# Side-chain replacements in a nanobody against a Basidiomycota RRM domain-containing protein

The target is an RRM domain-containing protein from Basidiomycota.

Target sequence: MPDKYQPPNKILFIQNLPENAGKDALEVLFKQYPNLVEVRTIPGRSNTTFVEYVDATSSGVAKDALHNYKFDGKHKIKVTFAKQ

Starting nanobody, numbered sequentially along the chain: QVQLVESGGGSVQAGGSLRLSCAASGQGRPIFNYGWFRQAPGKEREGVAALNLVTRSTYYADSVKGRFTVSLDNAKNTVYLQMNSLKPEDTALYYCAAGRNFDVELLSPEDVDYWGQGTQVTVSA

Structure prediction before any mutation:
């Protein structure tokens, strides 16, 4: 049973980040996929962020490539479409 | 595809320094880690240093701790290996490596997704 279903969105919601993940490092990671617009970190919430691409097709490519990959050999990055 | 291109190798006398560069380009599997491996003639390829993009953690093999430093220039998408106090035992072909499941503590070559072609470092006594 799927955890939850979110329709495609140009904005991604990123979770399970280590507390020392900075905006610069996340920009390097997500700009590996085309059409990155912005990484929006949330003050006081270092384990989550929003990442915007030009369109939902572009964000979908990044989501499919990055979701559930172990970024440190142990913990998995969670990448989902943001809620409207 | 991701391409990794090393440069900066050469010959130096013991005690000298070299800085290796690895420029990454193209698109492919996500890269969470960069590493440097080396292979001396007749020996197996061994991990030297690694850097995780997300955690910013670094790792060094015991044989190079305190002498080598791995770093990343985000703007240039380039990884460096600064090698100081070089010894003849450091003579090897040095490879840039990149991957998504790279266990920095083990520096395991089986987790590498992309390899460079290597740059030669020769340290004379």
């Amino acid at each position: 049973m799927p955890d939850k279903y979110q329709p495609p969105n140009k904005i991604l919601f990123i979770q399970n980040l280590p507390e020392n993940a900075g905006k610069d490092a996340l920009e390097v990671l997500f700009k590996q996929y085309p059409n990155l617009v912005e990484v929006r970190t949330i003050p006081g919430r270092s384990n989550t962020t929003f990442v915007e691409y030009v369109d939902a097709t572009s964000s979908g490519v990044a989501k499919d490539a990055l979701h559930n990959y172990k970024f440190d050999g142990k913990h998995k990055i969670k990448v989902t479409f943001a809620k409207q | 595809q991701v391409q990794l291109v090393e440069s900066g190798g050469g010959s130096v006398q013991a005690g000298g320094s070299l800085r290796l560069s690895c420029a990454a380009s193209g698109q492919g599997r996500p890269i969470f880690n960069y590493g440097w491996f080396r292979q001396a003639p007749g020996k197996e390829r061994e991990g030297v240093a690694a850097l995780n993009l997300v955690t910013r953690s670094t790792y060094y093999a015991d044989s190079v701790k305190g002498r080598f430093t791995v770093s990343l220039d985000n703007a240039k998408n380039t990884v460096y290996l600064q090698m100081n106090s070089l010894k003849p035992e450091d003579t090897a072909l040095y490879y840039c490596a990149a991957g998504r499941n790279f266990d920095v503590e083990l520096l395991s070559p089986e987790d590498v997704d992309y390899w460079g072609q290597g740059t030669q470092v020769t340290v004379s006594a």

Every structure and every verdict on binding here comes from prediction, and none from measurement.

## Q27I

With Q27I in CDR1, the starting design is predicted to remain the better binder. The binder's Q27 rests against P34 in a target loop, whereas the isoleucine mutant cannot be placed reliably on the target. Branching close to the backbone may make isoleucine a poor substitute for flexible glutamine here.

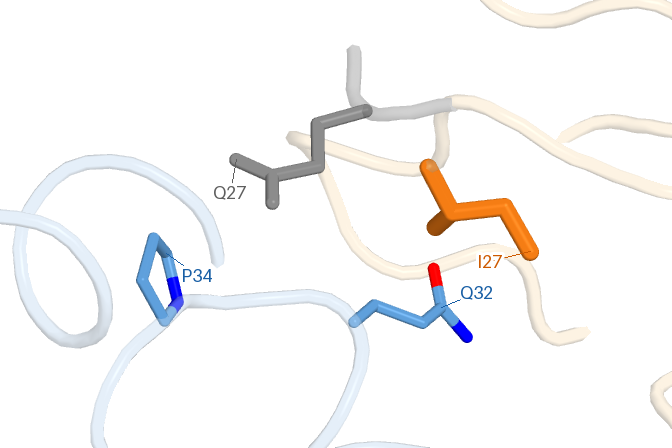
Q27I, laid onto the earlier pose near target Q32 and P34, with the old side chain gray, the new one orange and target residues blue. The close-ups each come from a single predicted structure, whose polar contacts are dashed; the description keeps to bonds found in a majority of the models.

## L53N

If the binder takes on L53N in CDR2, its engagement with the target is expected to be impaired. Leucine packs against V28 on a target helix, and asparagine yields no dependable pose. A polar amide is probably an inadequate partner for this hydrophobic surface.

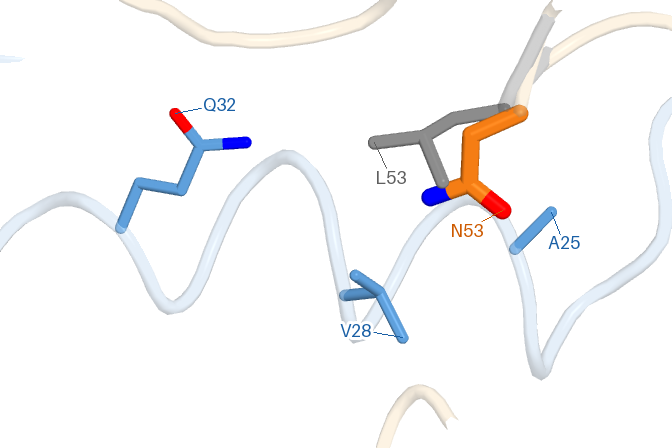
L53N, laid onto the earlier pose beside target A25, V28 and Q32.

## R100P

Relative to the starting design, R100P in CDR3 is predicted to favor complex formation, and it is kept. Arginine and proline both pack on target Y69, so the contacts do not explain the gain. Proline may help by restricting the conformations of the loop.

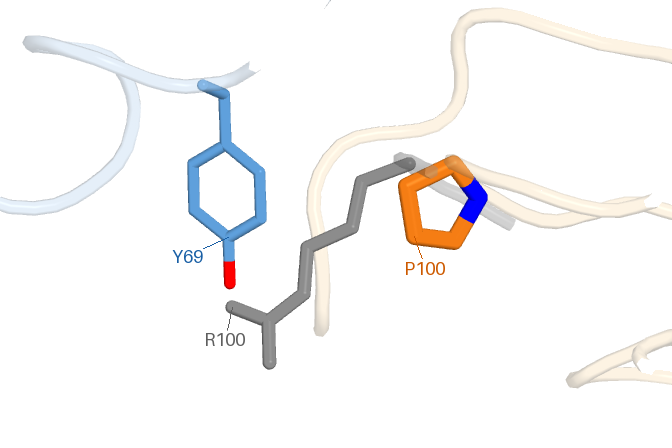
R100P beside target Y69.

## V54A

Upon V54A in CDR2, the modelled complex forms much less readily. The binder's valine lies against target P18 and F71, while the alanine mutant has no well-defined pose. In this arrangement, a single methyl group seems too small to maintain the hydrophobic contact.

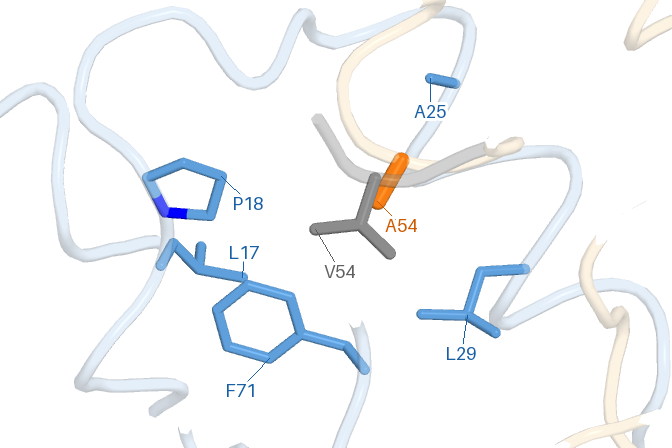
V54A, laid onto the earlier pose among target L17, P18, A25, L29 and F71.

## P30I

With P30I in CDR1, the best design so far is predicted to remain by far the better binder. Proline packs on target L66 and Y69, and the mutant finds no convincing placement. Since isoleucine is also hydrophobic, what matters is probably the compact ring of proline or its constraint on the backbone.

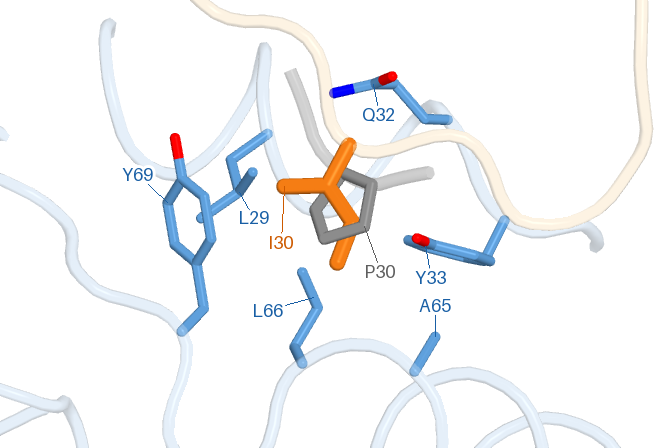
P30I among target L29, Q32, Y33, A65, L66 and Y69.

## G28D, R29Q and P100V

If the binder takes on G28D and R29Q in CDR1 with P100V in CDR3, its predicted engagement is severely impaired. Beforehand, G28 only grazes target Y33, R29 brushes Q32, Y33 and Y69, and P100 packs on Y69. Afterwards, the pose is uncertain. Replacing glycine and proline could reshape both loops, but no single replacement can be blamed.

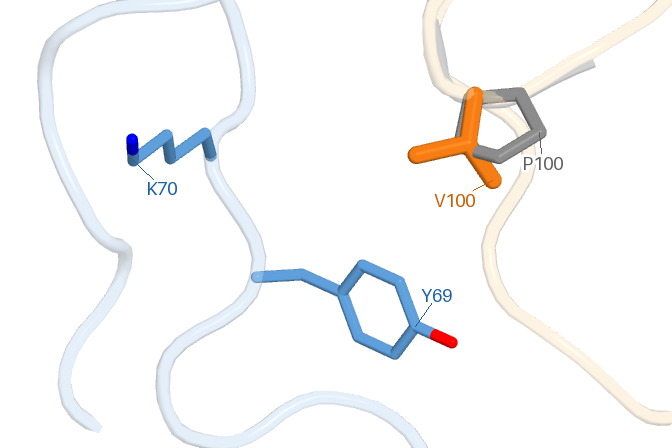
P100V, laid onto the earlier pose near target Y69 and K70.

## L53E

Relative to the best design so far, L53E is predicted to disfavor complex formation strongly. The binder's leucine now covers A25, V28 and L29 on the target helix, and glutamate gives no reliable complex. Burying a carboxylate against these nonpolar side chains would be costly, which agrees with the result for asparagine.

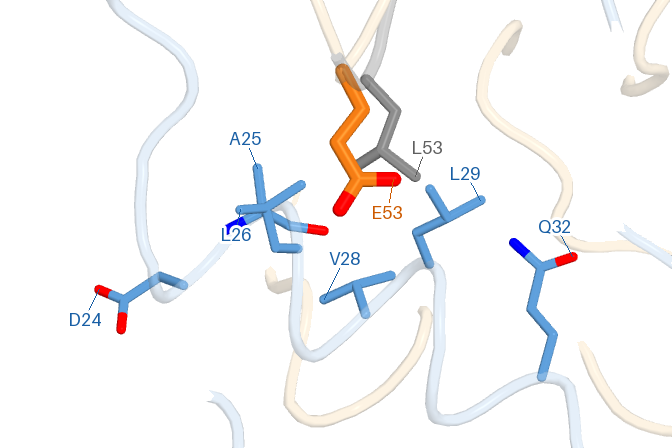
L53E, laid onto the earlier pose near target D24, A25, L26, V28, L29 and Q32.

## F32N and L53D

Upon F32N in CDR1 and L53D in CDR2, the computed complex forms far less readily. The binder's F32 spans target L29, L66, Y69 and F71, while L53 covers the helical patch around V28. With both made polar, no credible pose remains. The loss of hydrophobic packing is a likely cause, although the two effects cannot be separated.

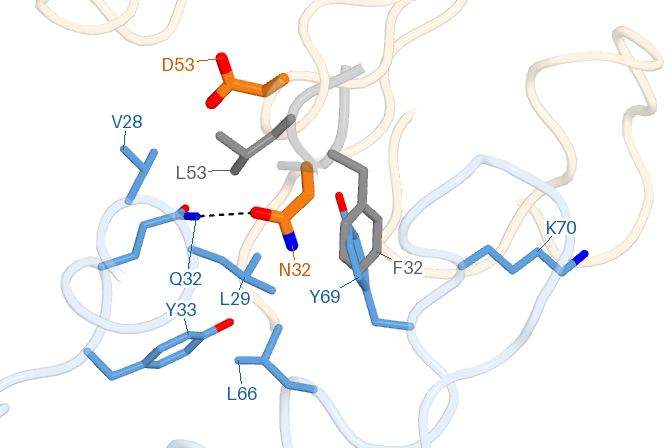
F32N and L53D with target V28, L29, Q32, Y33, L66, Y69 and K70.

## T55L

With T55L in CDR2, the best design so far is expected to stay well ahead as a binder. Threonine packs on target F71, but the leucine mutant cannot be positioned with confidence. Added hydrophobicity does not suffice here, perhaps because leucine is too bulky or because the threonine hydroxyl supports the binder's loop.

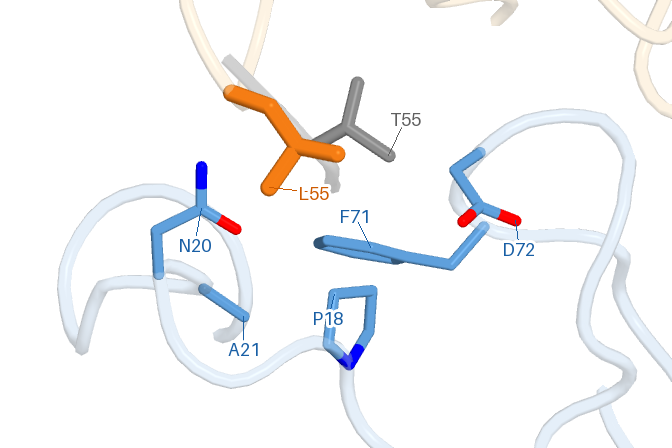
T55L near target P18, N20, A21, F71 and D72.

## Q27Y

If the binder takes on Q27Y, its modelled engagement is enhanced, and the tyrosine is carried forward. Glutamine packs only on target P34, whereas tyrosine also reaches Q32 and Y33. A flat aromatic ring plausibly covers this junction of helix and loop in a way that neither glutamine nor isoleucine can.

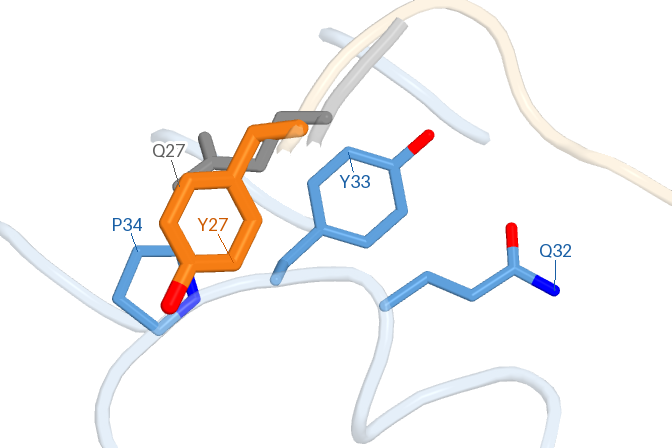
Q27Y against target Q32, Y33 and P34.

## I31V and F102R

Relative to the best design so far, I31V in CDR1 with F102R in CDR3 is predicted to favor complex formation strongly, and both are retained. Valine keeps the backbone hydrogen bond to target Q32 but gives up the packing that isoleucine makes there. The binder's F102 has no consistent contact, while arginine packs on target F71 and hydrogen-bonds to its backbone.

The pose also shifts. Binder Y27 trades target Q32 for V61, binder F32 trades L66 for V28, and P30 gains L29, while binder R29 loses a hydrogen bond to Y69. The new arginine contact is a plausible contributor, but neither replacement is tested alone.

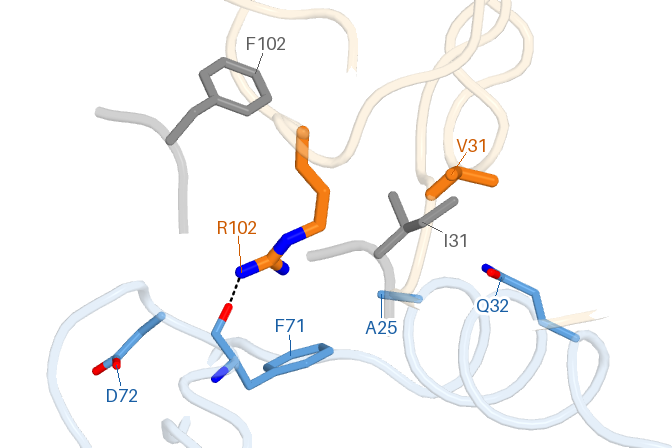
I31V and F102R with target A25, Q32, F71 and D72.

## V54A and D103S

Upon V54A with D103S in CDR3, the predicted complex forms much less readily. In the shifted pose, the binder's V54 packs on target D24, A25 and V28, and alanine retains only A25. Binder F32 picks up A25 and Y69, apparently without compensating. Neither aspartate nor serine at 103 makes a steady contact, so the lost packing at 54 is the more visible explanation, though D103S may contribute.

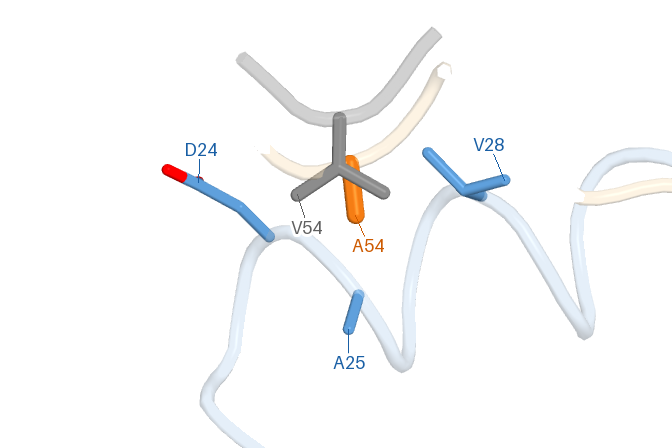
V54A beside target D24, A25 and V28.

## F32A

With F32A, the best design so far is predicted to remain the better binder. The binder's phenylalanine packs on target V28 and L29, whereas alanine merely skims Y69. As the pose moves, binder V54 leaves D24 and A25 for F71, P30 loses L29, and N101 gains a hydrogen bond to the F71 backbone. These new loop contacts seem insufficient to repay what is lost on the helix.

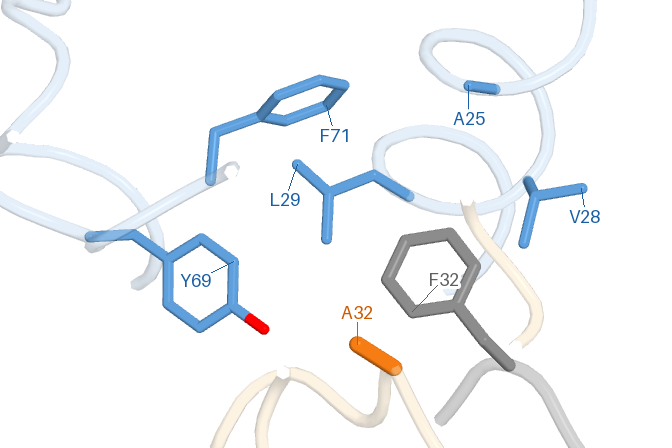
F32A with target A25, V28, L29, Y69 and F71.

## Y27Q, P30I and L53V

If the binder takes on Y27Q, P30I and L53V, its engagement is expected to be greatly impaired. Y27 packs on target Y33, P34 and V61, P30 on L29 and Y69, and L53 on V28, but the mutant has no trustworthy pose. Earlier mutants already favor tyrosine at 27 and proline at 30, so this result says little about valine at 53.

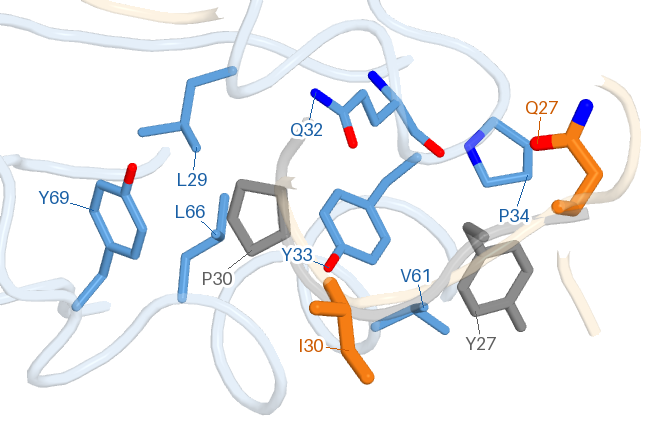
P30I and Y27Q with target L29, Q32, Y33, P34, V61, L66 and Y69.

## V31Q

Relative to the best design so far, V31Q is computed to disfavor complex formation sharply. The binder's backbone hydrogen bond to target Q32 survives, and framework N74 even gains packing on target K31, so the contacts do not account for the decline. A branched hydrophobic residue, valine or isoleucine, may hold CDR1 in shape better than glutamine.

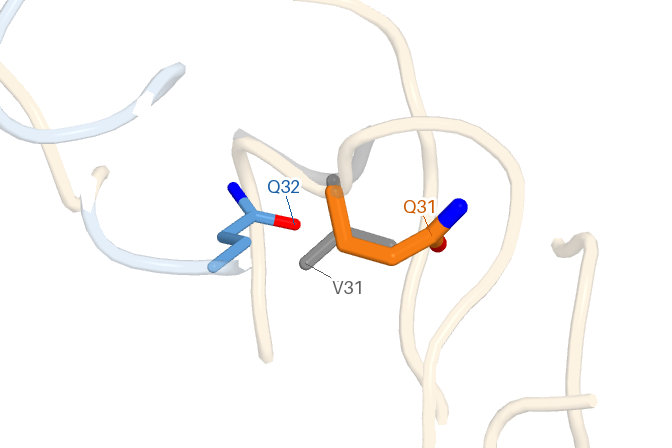
V31Q beside target Q32.

## F32A, N33E and V54A

Upon F32A and N33E in CDR1 with V54A in CDR2, the modelled complex forms more readily, and all three are kept. The pose shifts, and both shortened side chains leave the target helix. Binder A32 packs on Y69 and F71 and forms a backbone hydrogen bond to Y69, while A54 packs on F71. Position 33 makes no steady contact before or after.

Elsewhere, binder P30 exchanges packing on L29 for a backbone hydrogen bond to Y69, L53 gains F71, and framework L72 reaches V28. R102 loses its hold on F71. Each alanine is unfavorable alone in an earlier design, so the gain appears to depend on the combination, which may let the binder's backbone settle closer to the target loop. The share due to N33E is unknown.

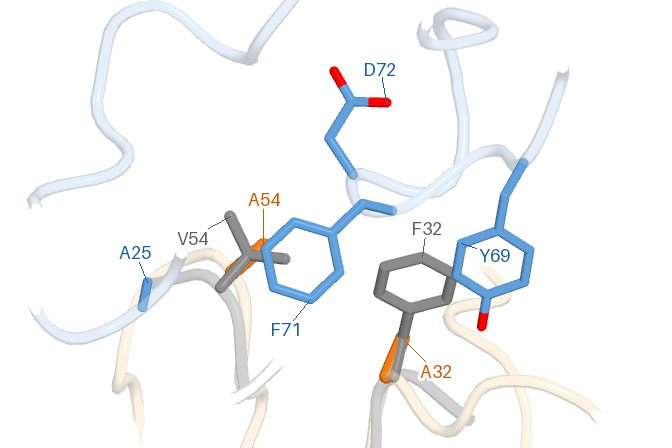
F32A and V54A with target A25, Y69, F71 and D72, the old binder laid onto the new pose.

## A32R, P100A and N101S

With A32R, P100A and N101S, the best design so far is predicted to remain much the better binder. Arginine packs on target Y69 and bonds to the K70 backbone, but lacks alanine's hydrogen bond to Y69 and its packing on F71. Binder P30 also loses its bond to Y69, and L53 leaves F71.

In CDR3, P100 has only a marginal contact with Y69, but N101 hydrogen-bonds to the backbone of target F71 and D72 and packs on D72 and G73. Neither successor touches the target consistently. The grip on this loop seems to loosen at several points, with no one replacement isolated.

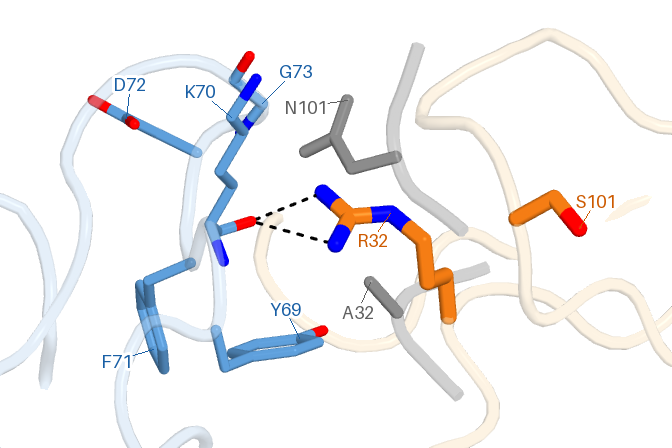
A32R and N101S along target Y69, K70, F71, D72 and G73.

## A32L

If the binder takes on A32L, its predicted engagement is heavily impaired. Leucine keeps the packing on target Y69 and F71 and adds L29, while binder N74 gains a hydrogen bond to target K31. However, the backbone bonds from binder positions 30 and 32 to Y69 disappear, and L53 and A54 both lose F71. In this pose, the larger side chain probably holds the binder away from the loop.

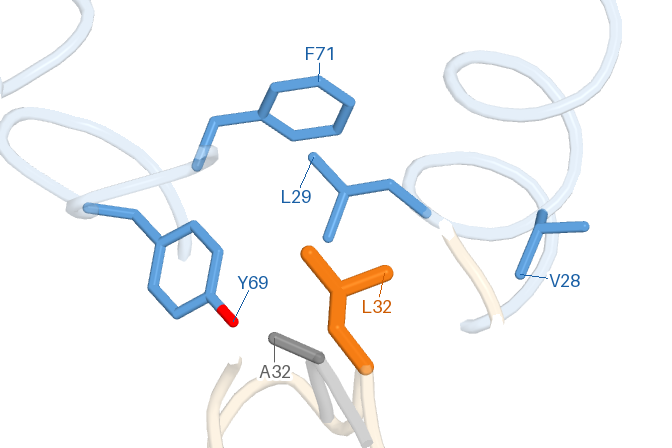
A32L among target V28, L29, Y69 and F71.

## N101D

Relative to the best design so far, N101D is predicted to disfavor complex formation strongly. Aspartate still packs on target D72 and G73, but the hydrogen bonds to the F71 and D72 backbone are gone. The asparagine amide can donate to backbone carbonyls, whereas a carboxylate cannot and may also be repelled by D72.

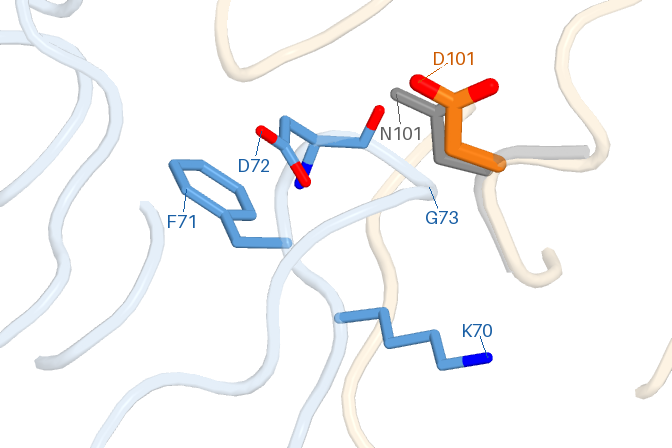
N101D beside target K70, F71, D72 and G73.

## The final design and the preferences of the target

The best design overall carries Q27Y, I31V, F32A, N33E, V54A, R100P and F102R. It is predicted to bind far better than the starting nanobody, with a confidently modelled interface.

Final sequence: QVQLVESGGGSVQAGGSLRLSCAASGYGRPVAEYGWFRQAPGKEREGVAALNLATRSTYYADSVKGRFTVSLDNAKNTVYLQMNSLKPEDTALYYCAAGPNRDVELLSPEDVDYWGQGTQVTVSA

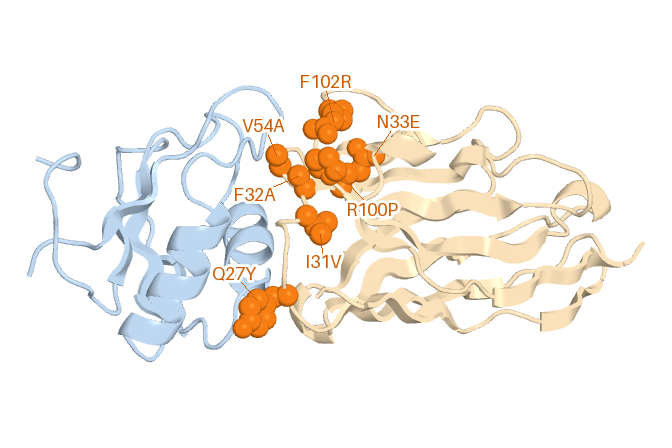
The whole final complex, with the target pale blue, the binder pale orange and side chains that differ from the start as orange spheres.

The predictions favor a binder that covers the target's surface from V28 to P34 while fitting closely against the loop from Y69 to K74. In CDR1, they favor aromatic Y27 against target Y33, P34 and V61, proline at 30 against L66 and Y69, and a branched hydrophobic residue at 31. The binder's backbone supplies hydrogen bonds from G28 to target Y33, from V31 to Q32, and from P30 and A32 to Y69.

Target V28 and F71 appear to need nonpolar partners. Binder L53 packs on both, and framework L72 and N74 add contact with V28. The preferred size at binder positions 32 and 54 depends on the pose: phenylalanine and valine suit the earlier arrangements, while paired alanines, introduced with E33, suit the final one. In CDR3, the predictions favor proline over arginine at 100 and a hydrogen-bond donor, asparagine, at 101. Binder D103 forms a salt bridge with target K74, although its contribution is not tested alone.

The replacements to avoid, by the same predictions, are polar or acidic residues at 53, isoleucine at 27 or 30, glutamine at 31, leucine at 55 and aspartate at 101. Once the binder lies close against Y69 and F71, added bulk at 32 is also disfavored.